Scientist: An arginine stands out on a strand of our target, a BlaI/MecI/CopY family transcriptional regulator from an Oscillospiraceae bacterium.

The target sequence is: MEDTMIKLPASELEIMQAIWTLDEEGEKFISASLVMKRFPALNRLKLTTVLTLITRLQTKGFIRTDKLGRSNCYTPLISSAEYRKFAYGDFVEKVYRNDRLDLFSALVNDEALTKEDLEEIKAMIEKTENER

The starting nanobody is: QVQLQESGGGLVQAGGSLRLSCTYSGQISGVILFGWFRQAPGKERETVATIARRYSYRQYADAVKGRFTISRDNAKDTVYLEMNSLKPEDTAVYYCASRLGTNLGGEFDNWGQGTQVTVSS

The predicted pose of the binder on its target:
Amino acid sequence: MEDTMIKLPASELEIMQAIWTLDEEGEKFISASLVMKRFPALNRLKLTTVLTLITRLQTKGFIRTDKLGRSNCYTPLISSAEYRKFAYGDFVEKVYRNDRLDLFSALVNDEALTKEDLEEIKAMIEKTENER
Amino acid sequence: QVQLQESGGGLVQAGGSLRLSCTYSGQISGVILFGWFRQAPGKERETVATIARRYSYRQYADAVKGRFTISRDNAKDTVYLEMNSLKPEDTAVYYCASRLGTNLGGEFDNWGQGTQVTVSS
Repeated sequence: MEDTMIKLPASELEIMQAIWTLDEEGEKFISASLVMKRFPALNRLKLTTVLTLITRLQTKGFIRTDKLGRSNCYTPLISSAEYRKFAYGDFVEKVYRNDRLDLFSALVNDEALTKEDLEEIKAMIEKTENER
Repeated sequence: QVQLQESGGGLVQAGGSLRLSCTYSGQISGVILFGWFRQAPGKERETVATIARRYSYRQYADAVKGRFTISRDNAKDTVYLEMNSLKPEDTAVYYCASRLGTNLGGEFDNWGQGTQVTVSS
């Protein structure tokens, strides 16, 4: 109950994805200016808006903020992998009403999948069954 | 406001082990981090380890890496510090602390009373 992850609104998730990307590349000093420099699509937003979104991420416990001189430095408190696991479960629950077979049916019937993709999916299923 | 209570301190021989506990109570809403800090006589208080309240994040001071482990049990409202291979230099008062996400200044904003750890040579 108390460990339930907070789902991020789209705008906050966009900022958080930028921070994860920089952190995974090994950036040691992630600032708002670096985020906006490295992710030009974010320049559609005013800096004050980006800072507000970052403040929300800290309040929600997704990042910690530390001062480095006159700048703020951000560090993720949750990995992107941890969030993706939550996001998958939330999506299954709220869109597919916990019907994982219905979700799986939708995935394998995706017309964008090639025969090669389907063979790889089949191999993954066989591996999972052997590891049960 | 969250209340923090440390326990588990004591006297131990060099090379020994101790486990510190920090039980928290009260209004925990908004807390994003817990940490263990220590202060030796005549020295400034220093960070030992920090842990996210909910997530996988952990950070250790260089002096304790590989010897100390921070962990939490949210079902018991407790944060732990497992201290192994203790050295006389680890002698200090150890404090548990927490930080609110609304505290944008980066400092921990709530503190326990502390528990003494003494490591004899």

Numbering each chain sequentially, that arginine is Arg64. How does the binder sit around it?

Colleague: The binder's Leu33 in CDR1 and Tyr57 in CDR2 lie against target Arg64 and Leu77. CDR2 also reaches the target's N-terminus, Ile78 and Glu82, while CDR3 meets the helix bearing Thr55 and Gln58. All structures and outcomes here are computed from models of the interface, with nothing measured.

Scientist: What about G30N/R99L? Gly30 in CDR1 has no stable contact. Arg99 in CDR3 forms a salt bridge with target Asp66 and a hydrogen bond to the Thr65 backbone, and lies near Arg64.

Colleague: The pair is predicted to be beneficial and becomes the baseline. Asn30 makes no lasting contact, Leu99 only grazes Arg64, and binder Tyr57 loses its hold on that arginine. Removing repulsion between two positive charges may outweigh the lost bonds, though neither replacement is isolated.

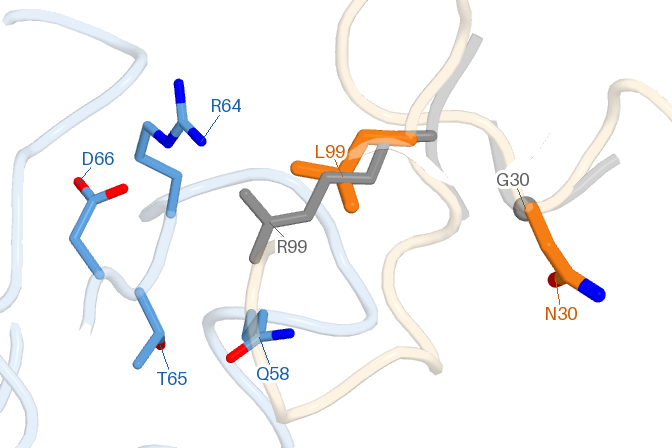
R99L and G30N with target Gln58, Arg64, Thr65 and Asp66, showing old side chains in gray, new ones in orange and target residues in blue. Each close-up shows one of several predicted models, with close polar atoms joined by dashes; the text counts only contacts that most of the models share.

Scientist: And I32Q/G106N? Ile32 in CDR1 rests on target Gly61 and Leu77, and the backbone of Gly106 in CDR3 hydrogen-bonds to Arg64.

Colleague: This variant is expected to hurt badly. Gln32 bonds to target Arg64 and the Ile63 backbone, while Asn106 merely brushes Asp66. CDR3 contacts rearrange, and those with target Thr55 and Gln58 weaken. The new polar bonds apparently cannot repay the disruption.

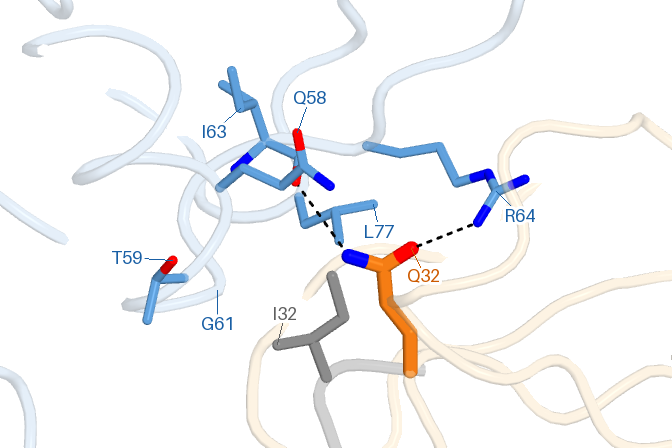
I32Q with target Gln58, Gly61, Ile63, Arg64 and Leu77.

Scientist: How does R54P/S56G/L104F fare? In CDR2, Arg54 lies against target Asp3, and Ser56 bonds to Glu82 through backbone and side chain. Leu104 in CDR3 touches target Thr55.

Colleague: It is predicted to be severely damaging. No reliable pose emerges, so any cause is a guess: proline restricts the backbone, glycine removes a bonding hydroxyl, and phenylalanine needs more room.

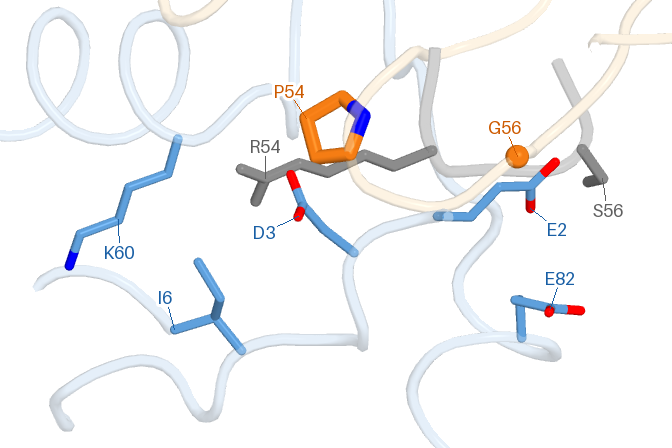
R54P and S56G with target Glu2, Asp3, Ile6, Lys60 and Glu82.

Scientist: What if Arg54, resting on target Asp3, gets the single replacement R54L?

Colleague: That is predicted to boost binding, and it joins the baseline. Leu54 still lies against Asp3. The arginine has no salt bridge there, so a compact nonpolar side chain may provide the same packing without the cost of shielding a charge from water.

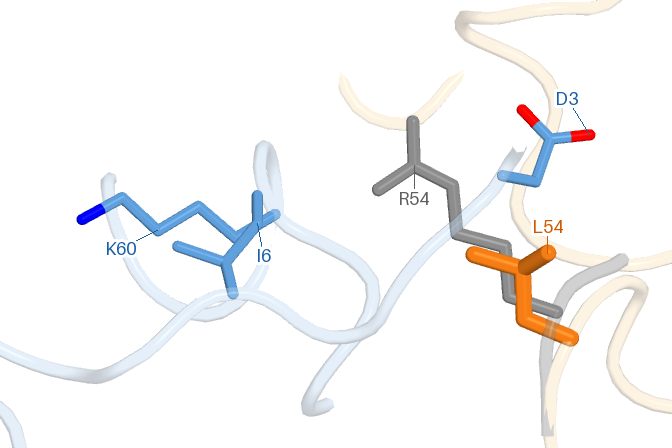
R54L with target Asp3, Ile6 and Lys60.

Scientist: And G106N alone, where the glycine backbone bonds to target Arg64?

Colleague: It is predicted to diminish binding. The bond disappears, and Asn106 finds no consistent partner. Glycine probably permits a backbone shape or close approach that a side chain hinders.

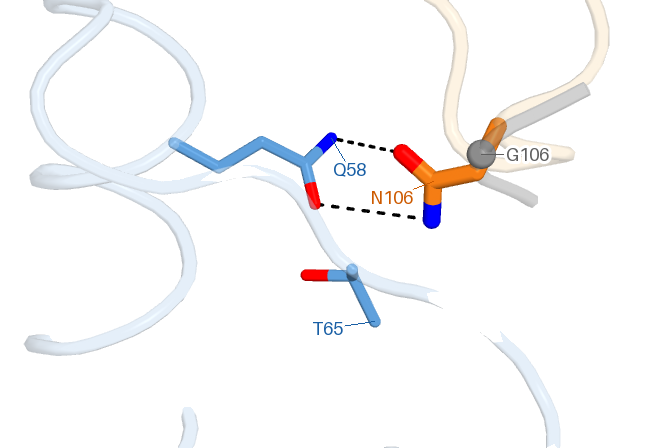
G106N with target Gln58 and Thr65.

Scientist: Consider S56F/G101P/G106T. Ser56 bonds to target Glu82, while the CDR3 backbone bonds to Gln58 at Gly101 and to Arg64 at Gly106.

Colleague: A strongly deleterious effect is predicted, with no dependable binding geometry. Phenylalanine lacks serine's hydroxyl, and proline and threonine both restrict a backbone more than glycine does. Any of them could be responsible.

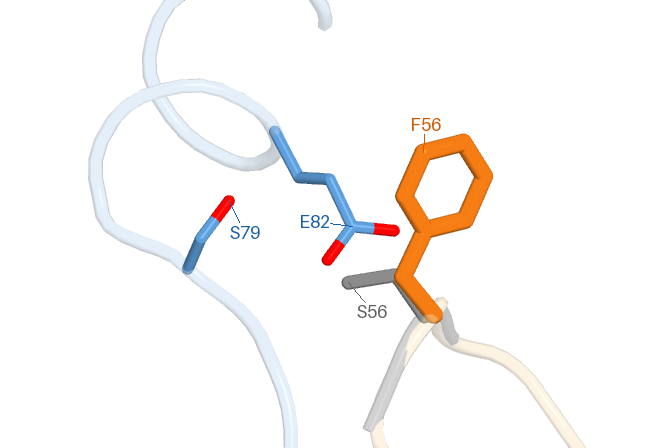
S56F, laid onto the baseline pose, with target Ser79 and Glu82.

Scientist: What does Y55N/Y57M do in CDR2? Tyr55 covers target Met5, Gly61, Leu77 and Ile78, and Tyr57 rests on Thr75 and Leu77.

Colleague: It is expected to hurt considerably. Asn55 makes no stable contact, and Met57 lies along target Pro76 to Ser79. The binder's framework gains bonds to Asp3, but Ser56 loses its backbone bond to Glu82. Losing both rings, with nothing anchoring position 55, may unsettle the loop.

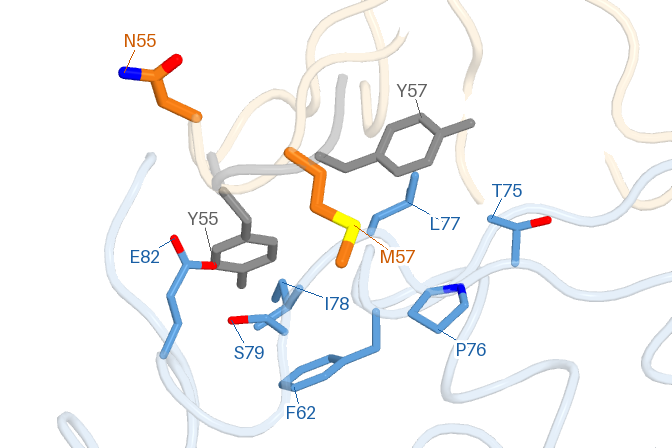
Y55N and Y57M with target Thr75, Pro76, Leu77, Ile78, Ser79 and Glu82.

Scientist: And L54R/L99Y? Leu54 lies on target Asp3, and Leu99 just reaches Arg64.

Colleague: This pair is predicted to diminish binding sharply. Arg54 adds a bond to the target's Thr4 backbone, and Tyr99 lies on Arg64 and bonds to Gln58 and the Thr65 backbone. However, binder Gly106 loses Arg64 and Tyr55 loses Leu77. The variant undoes a favorable replacement, and the bulky tyrosine may also displace CDR3.

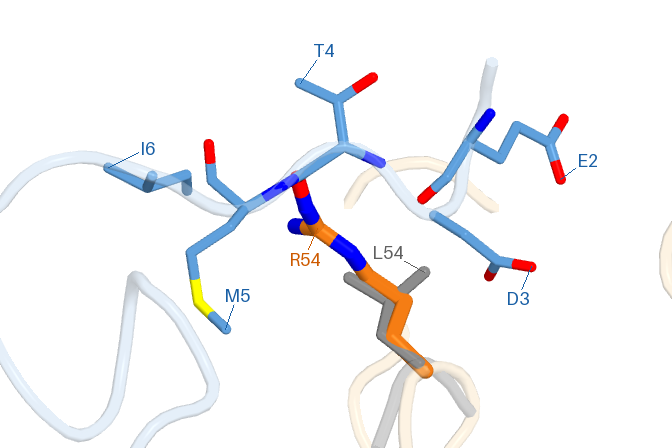
L54R with target Glu2, Asp3, Thr4, Met5 and Ile6.

Scientist: Phe108 in CDR3 makes only glancing contact with target Arg64. What happens with F108P?

Colleague: The replacement is predicted to be highly damaging. Pro108 has no regular target contact, and the bond from binder Gly106 to Arg64 vanishes. Phe108 may support the loop's shape, or proline may distort it.

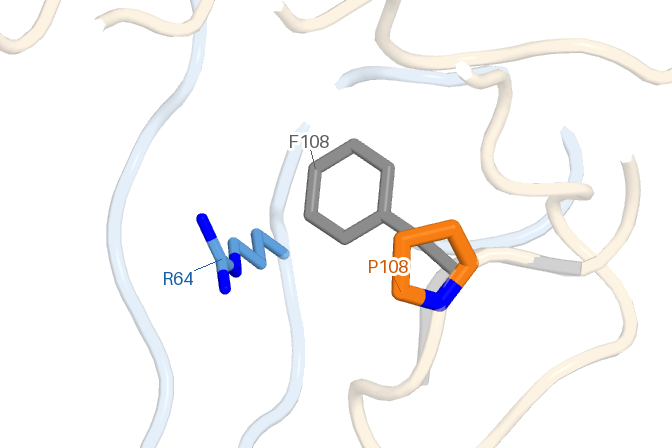
F108P with target Arg64.

Scientist: How about G105K? This CDR3 glycine skims target Thr65 and Lys67.

Colleague: It is predicted to be neutral, so the baseline keeps glycine. Lys105 skims the same residues. Its side chain probably points into solvent, where it neither adds nor costs much.

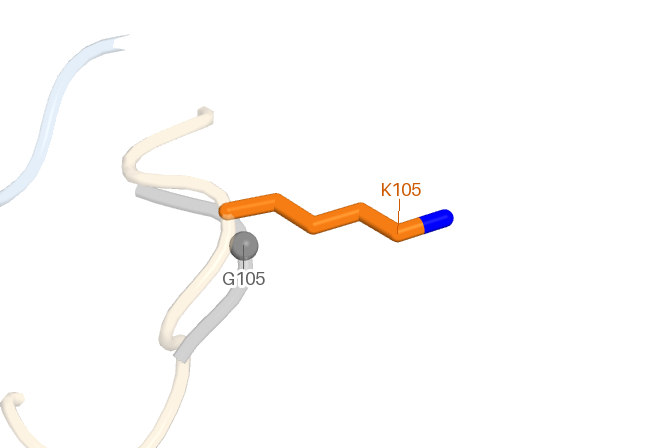
G105K, with no target residue close enough to be drawn.

Scientist: Take Y55H/S56T. Tyr55 spans target Met5, Gly61, Leu77 and Ile78, and Ser56 bonds to Glu82.

Colleague: The prediction is strongly deleterious. Thr56 keeps the Glu82 bonds, and His55 retains Met5 and Ile78 but loses Gly61 and Leu77. Binder Asn74 gains a bond to Asp3, while Gly106 loses its bond to Arg64. These modest substitutions may alter how the whole binder sits.

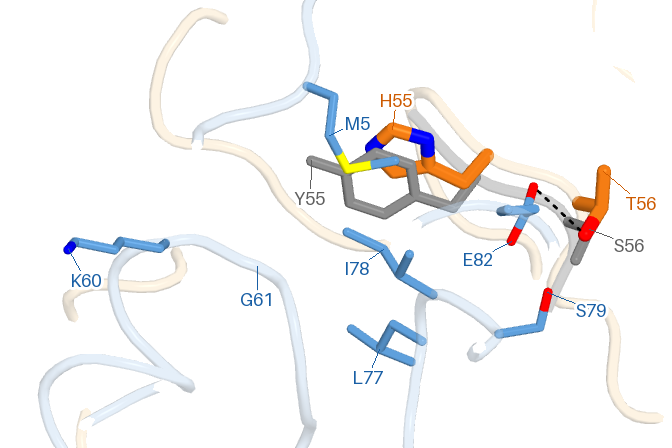
Y55H and S56T with target Met5, Gly61, Leu77, Ile78 and Glu82.

Scientist: What of Y57L/G106N? Tyr57 lies on target Thr75 and Leu77, and Gly106 bonds to Arg64.

Colleague: Together they are expected to hurt greatly, and the model cannot place the binder with confidence. G106N alone carries a smaller penalty, which suggests that leucine substitutes poorly for the broad ring of Tyr57, at least in this combination.

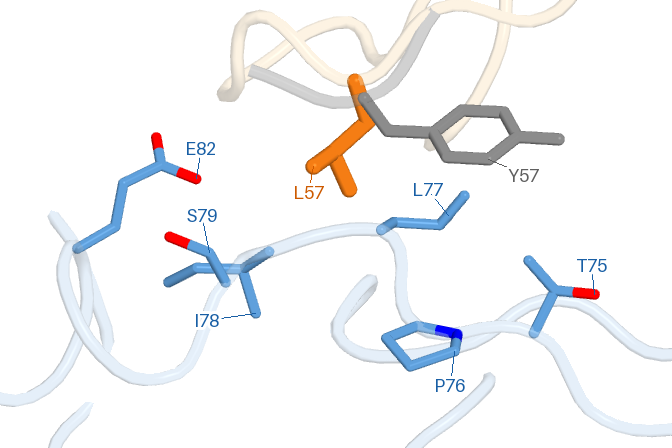
Y57L, laid onto the baseline pose, with target Thr75, Pro76, Leu77 and Ile78.

Scientist: And Y55I/S56K/F108Y? Tyr55 covers the target patch around Leu77 and Ile78, Ser56 bonds to Glu82, and Phe108 grazes Arg64.

Colleague: This combination is predicted to be very damaging, again without a trustworthy pose. Lysine complements Glu82 in charge but may be too long to reproduce serine's close bonds. The effects cannot be separated.

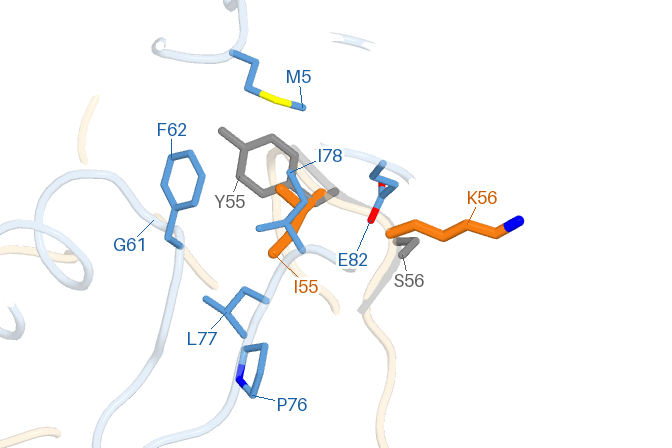
Y55I and S56K, laid onto the baseline pose, with target Met5, Gly61, Leu77, Ile78 and Glu82.

Scientist: How does Y55S/R58T/L100S fare? Tyr55 contacts target Met5, Gly61, Leu77 and Ile78. Arg58 in CDR2 and Leu100 in CDR3 have no stable contacts.

Colleague: It is predicted to be advantageous, and all three replacements enter the baseline. Ser55 touches Ile78 and hydrogen-bonds to the Leu77 backbone, while binder Thr58 and Ser100 stay uninvolved. Framework Arg72 and Asn74 engage target Asp3, and Leu99 settles against Arg64, though Tyr57 leaves Thr75. A small hydroxyl side chain may let the loop sit closer, but the other replacements could contribute indirectly.

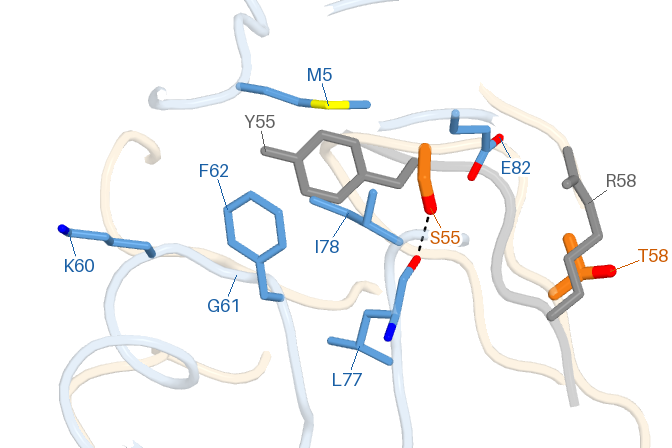
Y55S and R58T with target Met5, Gly61, Leu77, Ile78 and Glu82.

Scientist: What about I32D/S55H/T102V? Ile32 rests on target Gly61 and Leu77, Ser55 meets Leu77 and Ile78, and Thr102 in CDR3 brushes Thr59.

Colleague: Binding is predicted to diminish steeply. Asp32 forms a salt bridge with Arg64, His55 bonds to Glu82, and Val102 has no lasting contact. The binder shifts, with Tyr57 reaching target Asp23, and Arg53, Arg72 and Asn74 all release Asp3. The new bonds seem to come at the expense of the overall fit.

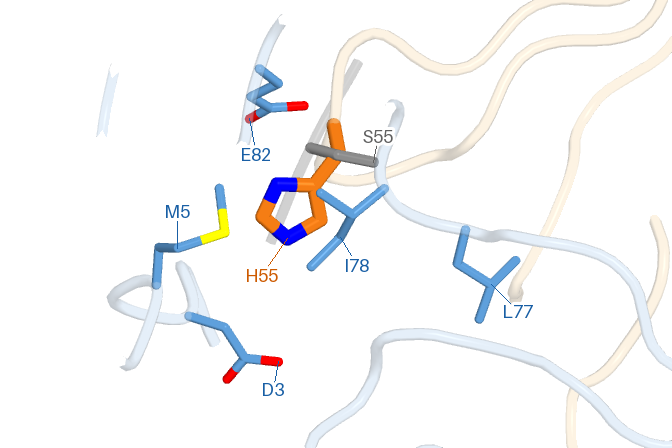
S55H with target Asp3, Met5, Leu77, Ile78 and Glu82.

Scientist: And L54Y/G101L/F108W? Leu54 now lies on target Asp3 and Ile78, Gly101 bonds to Gln58, and Phe108 just reaches Arg64.

Colleague: The set is predicted to be heavily deleterious and yields no convincing pose. Every replacement adds bulk, so crowding is plausible, although its location is unclear.

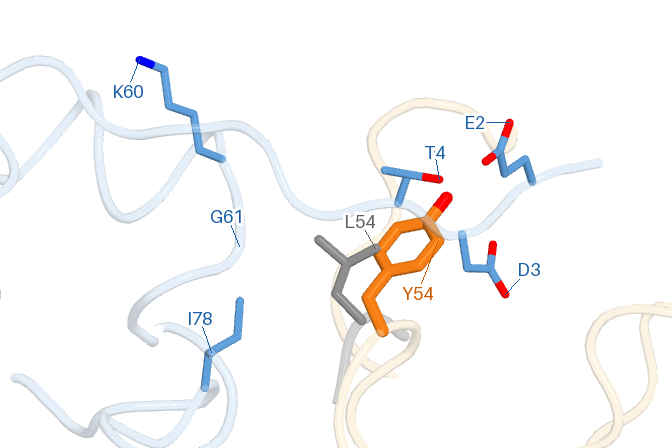
L54Y, laid onto the baseline pose, with target Asp3, Thr4, Lys60, Gly61 and Ile78.

Scientist: What does G101Y do, given the glycine's backbone bond to target Gln58?

Colleague: It is expected to hurt substantially. Tyr101 lies against target Thr59, but the Gln58 bond is gone. Binder Leu54 gains Thr4, while Leu99 leaves Arg64. The ring probably holds CDR3 away from the helix, consistent with the poor predictions for variants containing proline or leucine here.

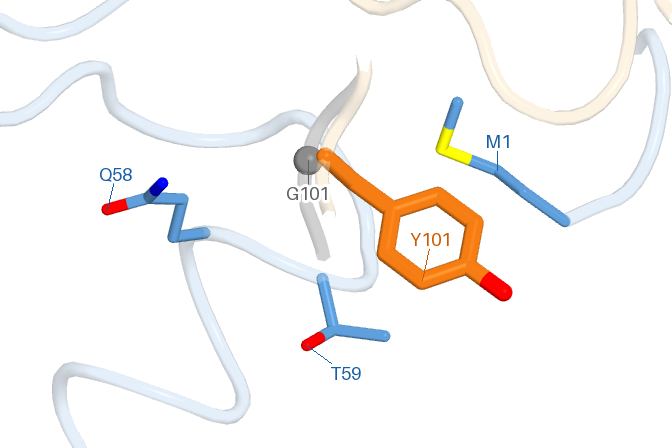
G101Y with target Met1, Gln58 and Thr59.

Scientist: Which design comes out best overall?

Colleague: The baseline carrying G30N/R54L/Y55S/R58T/R99L/L100S. Its interface is modelled with confidence, and it is predicted to bind far better than the start.

Its sequence is: QVQLQESGGGLVQAGGSLRLSCTYSGQISNVILFGWFRQAPGKERETVATIARLSSYTQYADAVKGRFTISRDNAKDTVYLEMNSLKPEDTAVYYCASLSGTNLGGEFDNWGQGTQVTVSS

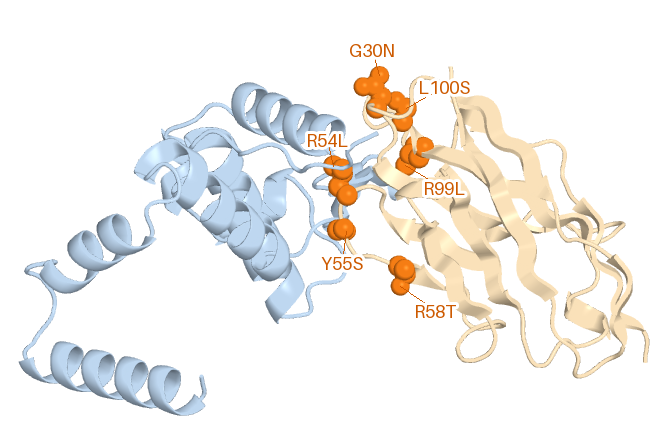
The final complex, with the target in pale blue, the binder in pale orange and side chains that differ from the start as orange spheres.

Scientist: So what does this target want from a binder?

Colleague: The predictions favor nonpolar packing around target Leu77, supplied by Ile32, Leu33 and the ring of Tyr57. In CDR2 they favor leucine at 54 against Asp3 and Ile78, with serines at 55 and 56 bonding to the Leu77 backbone and Glu82. Binder Arg53, Arg72 and Asn74 provide charged and polar partners for Asp3.

In CDR3, they favor leucine at 99 beside target Arg64 and glycines at 101 and 106, whose backbones bond to Gln58 and Arg64. Asn103 and Leu104 complete the contact with the helix, and Phe108 seems worth keeping for loop shape. Position 105 tolerates lysine.

They argue against side chains on the two bonding glycines and proline at 108. Less certainly, since these come in combinations, they disfavor polar residues at 32 and arginine or tyrosine at 99. An added hydrogen bond or salt bridge is not expected to pay if it disturbs the existing fit.